# A helical minibinder against a nuclear transport factor 2 family protein

A tryptophan, with its broad indole ring, was the most distinctive residue of the site studied here, a surface of β-strands and adjoining loops. The target was a nuclear transport factor 2 family protein from Bacteroidota, possibly a single domain of it, and the binder was a 63-residue miniprotein.

Target sequence: MKPTQLVFNFQLIEDKLNDAYVNNDCEKLEELLSNGWSIVEPSFGIISKTDFLKLMKEGKLVHSKMRKEVLQVKNFENIVIVISKGKNIGEYLNVPFDIEVWVTNIFRIENSRWVCILTQEAPIPCVVA

Starting binder: MSEKKRELRIIAKVLVEVYAQNGIPLDEESMRRLARIAAKALEGDDEDVDFALREIEREARKL

Co-folded model of the target and the binder:
């Protein structure tokens, strides 16, 4: 598969994942995230799938917009690394956020489906004019 | 080498790169925590944690 086709295919997978976050679709997230999934965020540390979904189910974490532009896909057969530039808008504990992030998602093929096994996010520095 | 070990090596490299890029210290406790995360991502056991730790330590030495 050519690199541009990989980017296109994983953009579709990323869009499905992002839609599930924005719609607060925890049943879909159960399918799209592996049981062992964690998110690594430098400011908040490491959050498990169980804890992350609990925040969403309890309404403590809400996303009004989540977009990711896939920039690079690294193919290691059963493992694919997707590097994207993202924009996250929402609220955490009723405190609004509107941030741009570098996102690395690691996908693994499981039962003929790509499942996200790890997410890393890092804030993109803002350039003040 | 087993497929899981190959996958753990890839995950270890990513985690170390994330920590380095964000200026997060890779002390012994942080490396052990990352090893558990890498192994958990693949639903691994204690042997997978040990292997991931060795891979994380090897990647960290490249920094």
């Amino acid at each position: 598969m050519k690199p541009t086709q990989l980017v296109f295919n994983f953009q579709l997978i990323e869009d499905k994942l992002n839609d599930a976050y924005v719609n607060n679709d925890c049943e879909k997230l159960e399918e799209l995230l592996s049981n062992g999934w964690s998110i690594v965020e430098p400011s908040f540390g490491i959050i498990s799938k169980t804890d992350f979904l609990k925040l969403m189910k309890e309404g403590k974490l809400v996303h009004s917009k989540m977009r990711k532009e896939v920039l690079q896909v690294k193919n290691f057969e059963n493992i694919v690394i997707v590097i994207s530039k993202g924009k996250n808008i929402g609220e955490y504990l009723n405190v609004p956020f509107d941030i741009e992030v570098w996102v690395t998602n690691i996908f693994r093929i499981e039962n003929s489906r790509w499942v996200c096994i790890l997410t890393q996010e890092a804030p993109i520095p803002c350039v003040v004019a | 080498m087993s497929e899981k070990k190959r996958e753990l090596r890839i995950i270890a490299k990513v985690l170390v790169e994330v920590y380095a890029q964000n200026g997060i210290p890779l002390d012994e406790e942080s490396m052990r925590r990352l090893a558990r995360i890498a192994a958990k991502a693949l639903e691994g056991d204690d042997e997978d944690v040990d292997f991931a730790l060795r891979e994380i330590e090897r990647e960290a030495r490249k920094l």

All structures and changes in binding described here were computed, and none was measured.

The binder met the target with two helices and the loop between them. Helix 1 ran from the target's Phe76, Glu77 and Asn78 across Ile79, Ile81 and Ile106 toward Leu118 and Gln120. The loop touched the target's Pro42, and helix 2 lay against its Gly36, Ile46 and Ile117.

Each mutant carried one replacement in the binder and was compared with the template, meaning the best design up to that point.

## 1. Ile37Trp

Replacing Ile37 in helix 2 with tryptophan was predicted to diminish binding greatly. The isoleucine had rested against the target's Ile46, whereas the mutant could not be placed on the target with confidence. The rigid indole was probably too large for this spot, although the uncertain structure could not establish a clash.

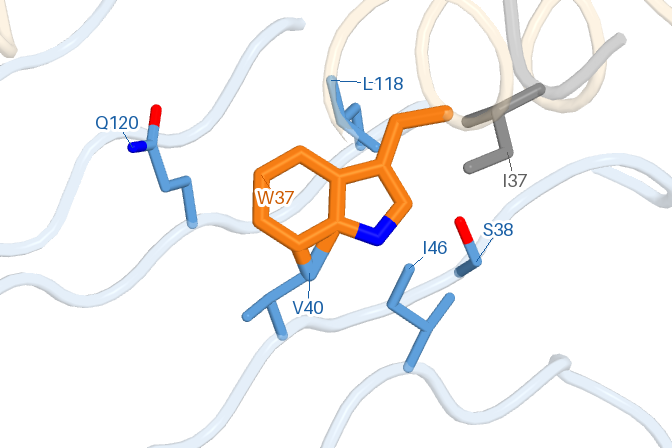
Ile37Trp near the target's Val40, Ile46 and Leu118, with the old side chain in gray, the new one in orange and target residues in blue. Each close-up shows one of several predicted models, with close polar atoms joined by dashes; the text counts only contacts that most of the models share.

## 2. Glu7Val

With valine in place of Glu7 in helix 1, predicted binding was much weaker. The glutamate had lain against the target's Ile79 and Arg108 and formed a salt bridge with the arginine. Valine kept only Ile79. The binder's Arg6 also lost its salt bridge to the target's Glu77, and a new contact from the binder's Ile10 to the target's Ile81 evidently did not compensate.

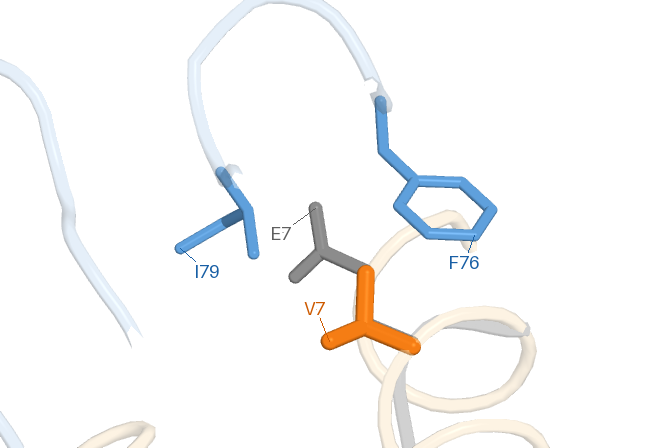
Glu7Val beside the target's Phe76 and Ile79, with the old binder superimposed on the new pose.

## 3. Glu7Gln

The Glu7Gln mutant ranked far worse than the template. Glutamine still touched the target's Ile79 but no longer engaged Arg108, and the binder's Glu3 lost its hydrogen bond to the target's Asn78. Because glutamine has nearly the shape of glutamate without its charge, the comparison suggested that the charge itself mattered.

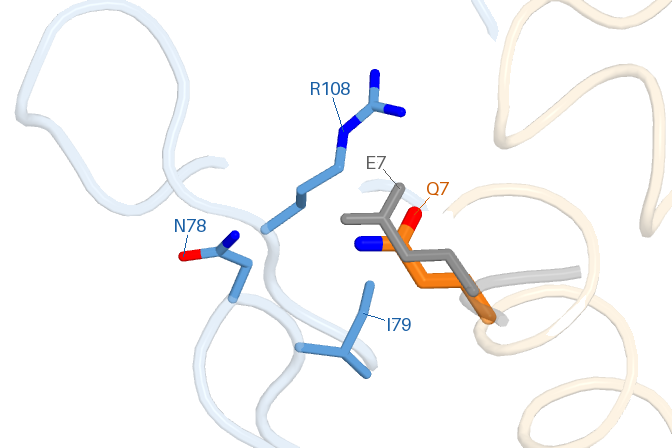
Glu7Gln with the target's Asn78, Ile79 and Arg108.

## 4. Asn22Arg

Exchanging Asn22 in helix 1 for arginine was predicted to boost binding greatly. Asparagine had only grazed the target's Gln120 and Ala122. Arginine lay against Ala122 and reached Trp102, the tryptophan of the site, while the binder's Ala41 gained contact with the target's Leu118. A long side chain ending in a flat, positive group suits an indole ring, which may explain the gain. This mutant became the template.

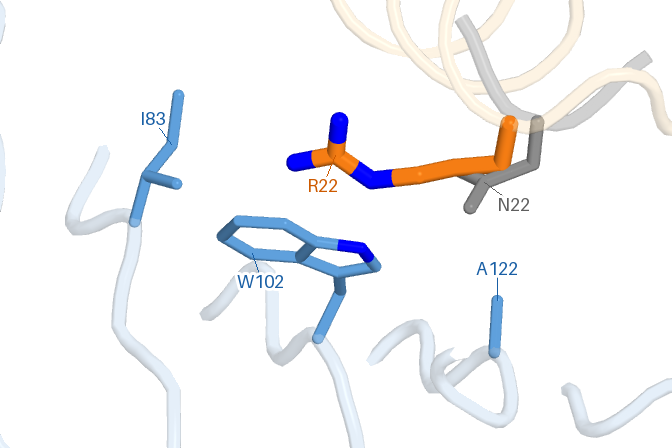
Asn22Arg near the target's Ile83, Trp102 and Ala122, with the old binder overlaid on the new pose.

## 5. Leu15Phe

Predicted binding was sharply reduced when Leu15 in helix 1 became phenylalanine. The ring kept leucine's contact with the target's Leu118 and added Gln120. In helix 2, however, Lys40 came away from the target's Gly36, and Ala41 from its Leu118. Extra bulk on one helix may have disturbed the seating of the other.

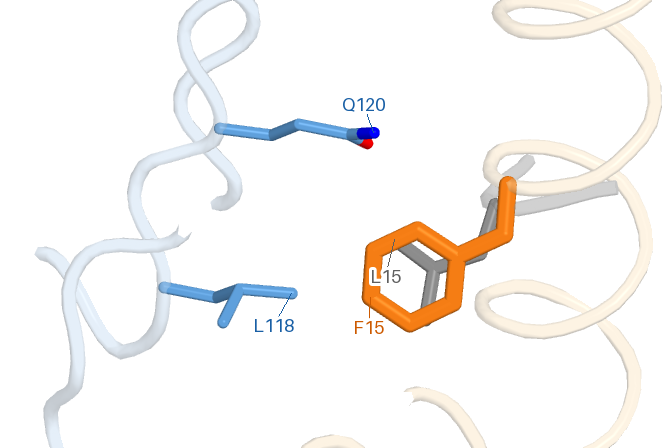
Leu15Phe beside the target's Leu118 and Gln120.

## 6. Val18Thr

Threonine in place of Val18 in helix 1 ranked worse. Valine had sat against the target's Thr104, whereas threonine touched Gln120 and hydrogen-bonded to it. Helix 1 gained contacts with the target's Ile81 and Ile106, but the binder's Arg22 lost the target's Trp102, and its Ile37 lost Val40 and Leu118. The hydrogen bond apparently did not repay the altered packing and the cost of taking a hydroxyl out of water.

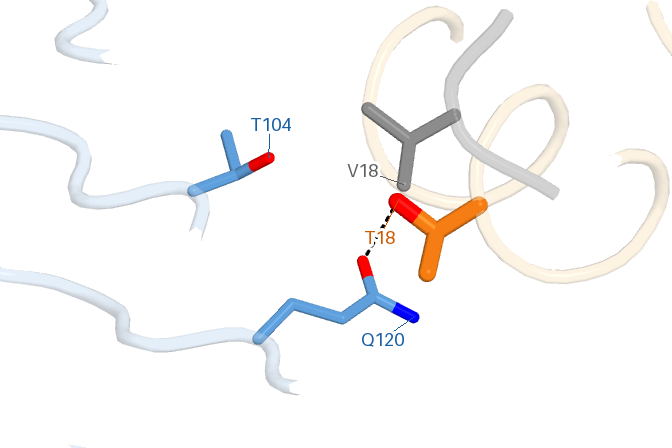
Val18Thr with the target's Thr104 and Gln120.

## 7. Arg6Trp

For Arg6Trp, in helix 1, predicted binding was much weaker. In this template's model, arginine only brushed the target's Phe76, Glu77 and Asn78, although it had made polar bonds there in the starting design. Tryptophan found no lasting partner, and the binder's Glu7 no longer packed against the target's Arg108. Disturbing that neighboring pair may have contributed to the large loss.

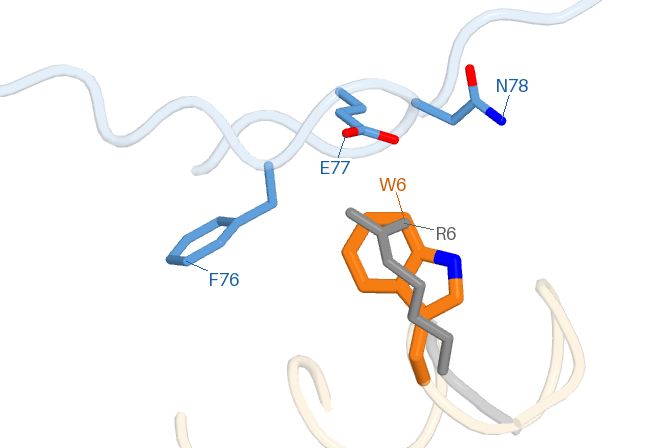
Arg6Trp near the target's Phe76, Glu77 and Asn78.

## 8. Arg33Asn

Predicted binding was improved when Arg33 in helix 2 became asparagine. Both side chains touched the target's Ile46, and the binder's Ile37 gained contact with the target's Ser38. A shorter, neutral residue may have been easier to accommodate beside a hydrophobic side chain, though the contacts gave no firm explanation. This mutant, carrying Arg22 and Asn33, became the template.

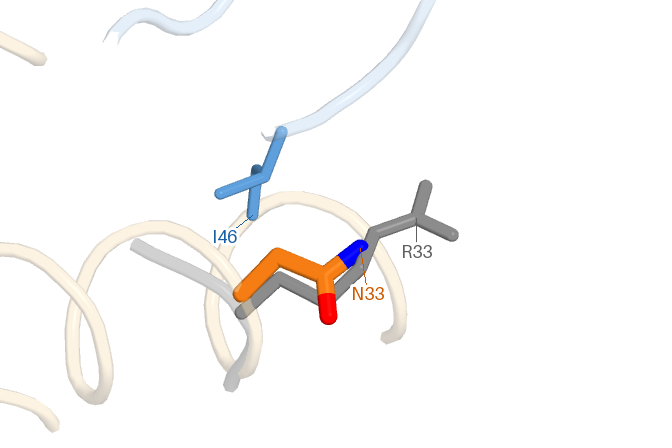
Arg33Asn beside the target's Ile46.

## 9. Ile37Asp

Aspartate in place of Ile37 was predicted to diminish binding severely. In this template, isoleucine nestled among the target's Ser38, Val40, Ile46 and Leu118. Aspartate retained only Val40 and Ile46, and the binder's Ala41 also lost the target's Leu118. A carboxylate is costly to bury among nonpolar groups. Taken with the tryptophan mutant, this suggested a need for a hydrophobic side chain of moderate size.

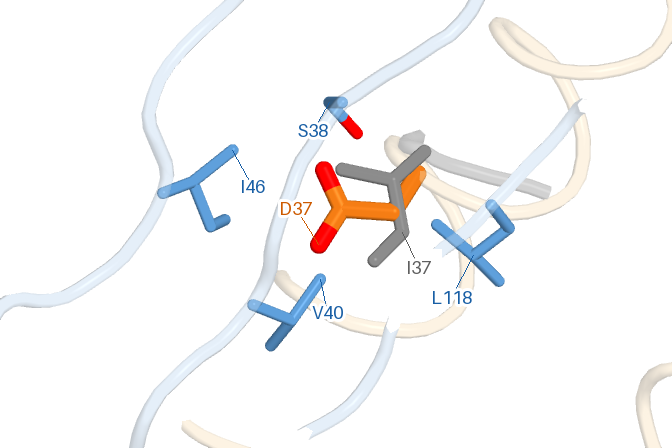
Ile37Asp among the target's Ser38, Val40, Ile46 and Leu118.

## 10. Ile11Thr

The Ile11Thr mutant, altered in helix 1, ranked far worse. Isoleucine had packed against the target's Ile106, and with threonine no reliable bound arrangement emerged. Threonine keeps the branched shape but is smaller and polar, so the interface probably depended on hydrophobic bulk here.

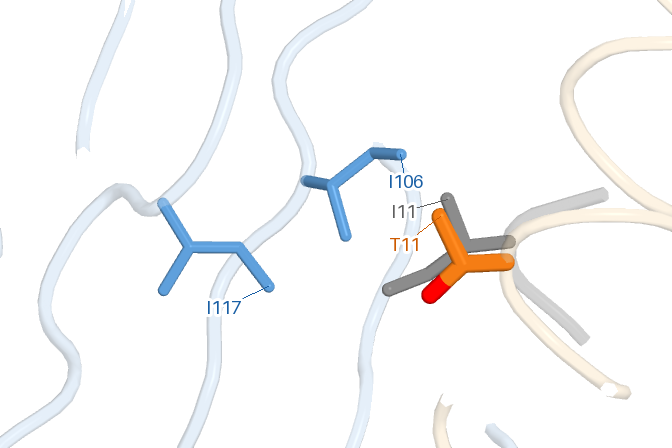
Ile11Thr near the target's Ile106 and Ile117.

## 11. Ile24Ala

Shortening Ile24 in the binder's loop to alanine left predicted binding much weaker. Isoleucine had leaned on the target's Pro42, while alanine made no persistent contact. In helix 2, Ile37 lost the target's Ser38 and Ala41 lost its Leu118. The loop residue may therefore have both covered the proline and steadied the next helix.

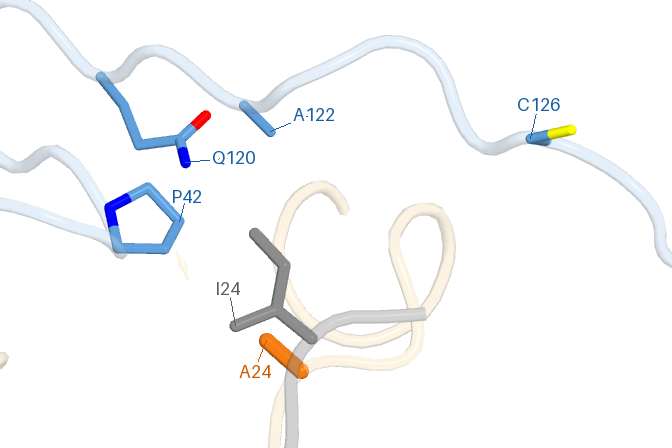
Ile24Ala with the target's Pro42, Gln120, Ala122 and Cys126.

## 12. Asn33Ser

With serine replacing Asn33, predicted binding was essentially unchanged. Serine hardly reached the target's Ile46, and the binder's Ile37 lost the target's Ser38, so neither contact appeared essential. The earlier gain at this position more likely came from removing arginine's length or charge than from anything particular to asparagine. The template kept Asn33.

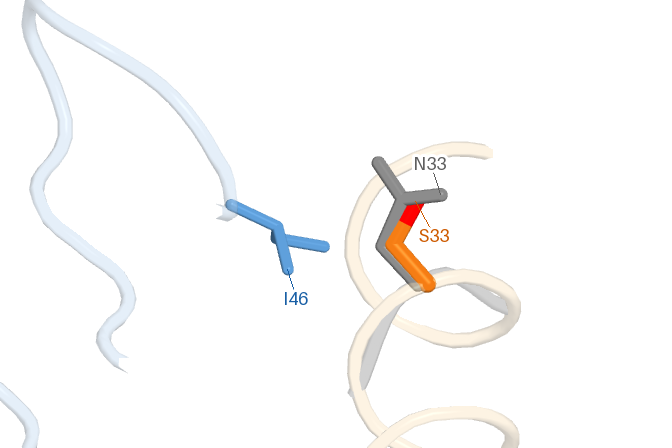
Asn33Ser beside the target's Ile46.

## 13. Arg22His

Histidine in place of Arg22 was predicted to diminish binding. It touched the target's Trp102 and Ala122 just as arginine had, although the binder's Ile37 lost the target's Ser38. Since that loss had been tolerated in the serine mutant, the contacts did not explain the result. Histidine is shorter and mostly neutral, so arginine's reach or charge may have suited the indole better.

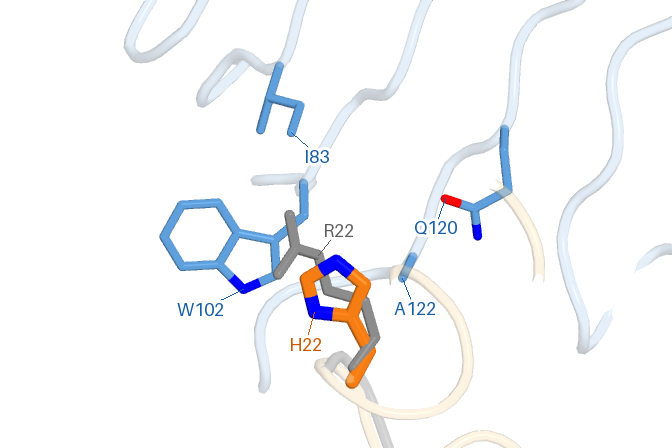
Arg22His near the target's Ile83, Trp102, Gln120 and Ala122.

## 14. Glu7Trp

Predicted binding was greatly reduced by Glu7Trp. The indole lay against the target's Phe76 and Ile79 but gave up the salt bridge to Arg108. The binder's Lys40 gained a hydrogen bond to the target's Ser38, while helix 1 lost contacts along its length, with the target's Asn78, Thr104 and Ala122. Added hydrophobic surface was apparently no substitute for the charge pair.

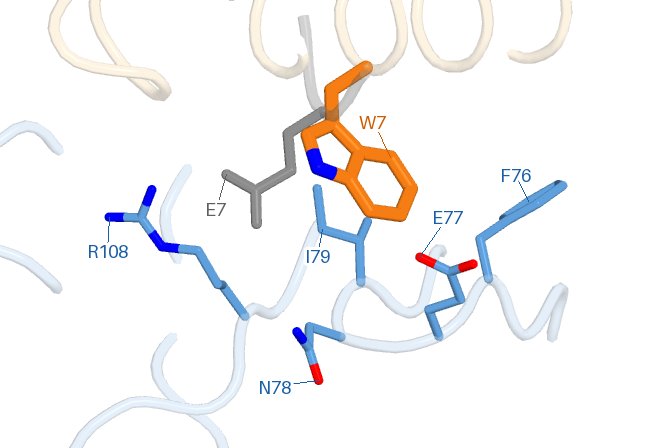
Glu7Trp with the target's Phe76, Glu77, Asn78, Ile79 and Arg108.

## 15. Arg6Ala

The Arg6Ala mutant ranked worse. In this template, arginine formed a salt bridge with the target's Glu77 and a hydrogen bond to the backbone of Phe76. Alanine held no stable contact, and the binder's Arg22 lost the target's Ala122. Neither alanine nor tryptophan had reproduced those polar bonds, and tryptophan's bulk may have accounted for its heavier penalty.

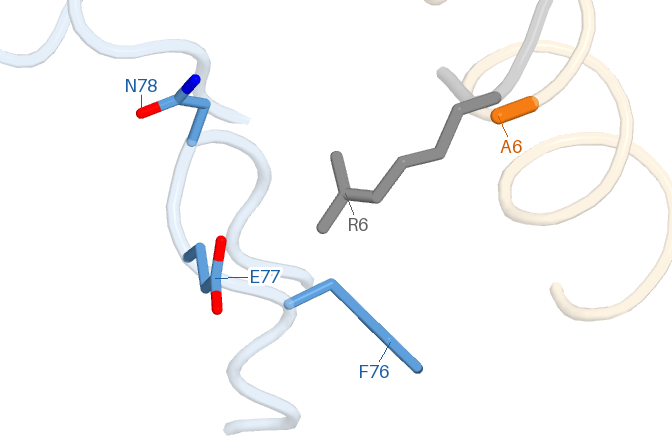
Arg6Ala near the target's Phe76, Glu77 and Asn78.

## 16. Leu42Ile

Changing Leu42 in helix 2 to isoleucine made predicted binding much weaker. Both residues only skimmed the target's Arg108 and Ile117, so the contacts offered no explanation. Isoleucine branches closer to the backbone and favors helices less, and it may have upset the binder's own packing.

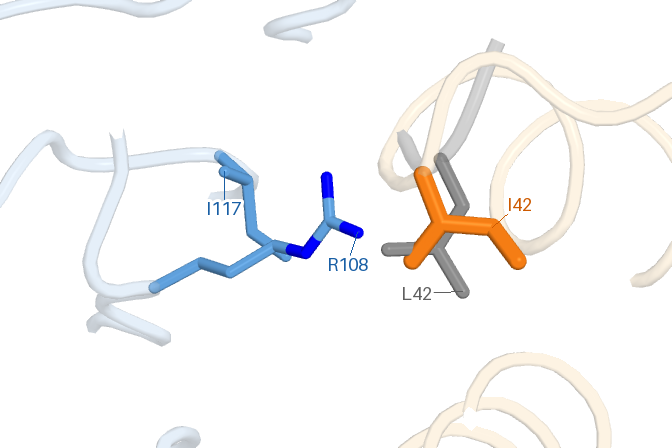
Leu42Ile beside the target's Arg108 and Ile117.

## 17. Glu7Lys

Lysine in place of Glu7 ranked far worse. Where glutamate had paired with the target's Arg108 and touched Ile79, lysine yielded no dependable model of the complex. Repulsion between the positive side chains was a plausible cause. Like valine, glutamine and tryptophan, lysine could not offer the arginine a negative partner.

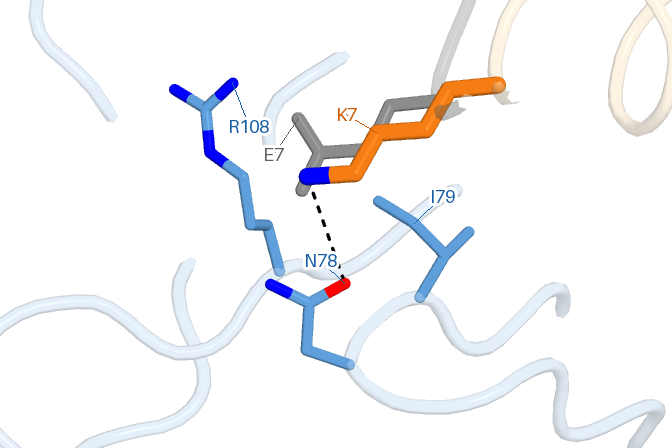
Glu7Lys with the target's Asn78, Ile79 and Arg108.

## 18. Leu15Phe

Leu15Phe, now made in the template containing Asn33, was predicted to diminish binding greatly. Phenylalanine again touched the target's Leu118 and Gln120. The binder's Ile24 gained the target's Ala122, but its Arg22 lost that residue, its Glu7 stopped packing on the target's Arg108, and its Lys40 left the target's Gly36. Similar outcomes in both templates suggested that the ring fitted poorly despite touching more of the target.

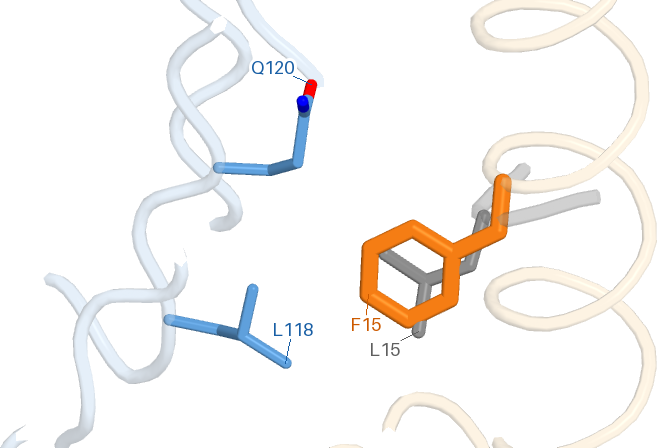
Leu15Phe next to the target's Leu118 and Gln120.

## The resulting design

The best design was mutant 8, which combined Asn22Arg with Arg33Asn. Its predicted binding was much stronger than that of the starting binder, and its interface was modelled with confidence.

Final binder: MSEKKRELRIIAKVLVEVYAQRGIPLDEESMRNLARIAAKALEGDDEDVDFALREIEREARKL

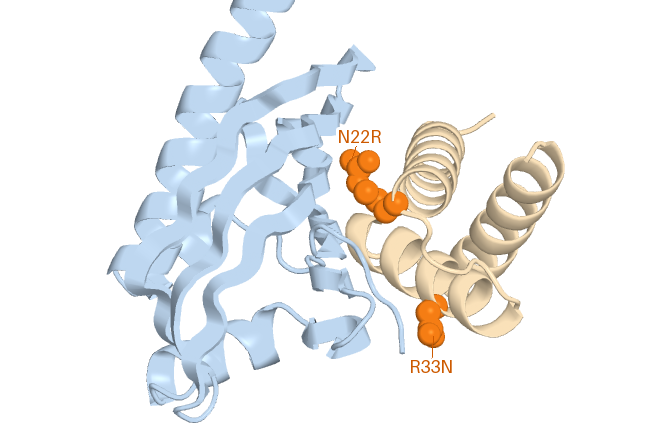
The whole final complex, with the target in pale blue, the binder in pale orange and the side chains that differ from the start as orange spheres.

## What the target wanted from a binder

The predictions favored a hydrophobic center made of medium-sized aliphatic side chains. The binder's Ile11 met the target's Ile106, Leu15 met Leu118, Val18 met Thr104, and Ile24 met Pro42, while the binder's Ile37 sat among the target's Val40, Ile46 and Leu118. In the final model, the binder's Glu17 also paired with the target's Lys74, Tyr19 touched Gln120, and Pro25 touched Val128, but those positions were not varied.

Around this center, the predictions favored specific charged residues in the binder: glutamate at 7 for the target's Arg108, arginine at 6 for its Glu77 and Phe76 backbone, and arginine at 22 against its Trp102. At binder position 33, a short, neutral side chain was preferred, with asparagine and serine about equal.

The changes to avoid, by these predictions, were losing the negative charge at binder position 7, placing aromatic bulk at 6, 15 or 37, introducing polar groups at 11, 18 or 37, trimming Ile24, and exchanging Leu42 for isoleucine. An added contact was favorable only where the surrounding packing and charge pairs were preserved.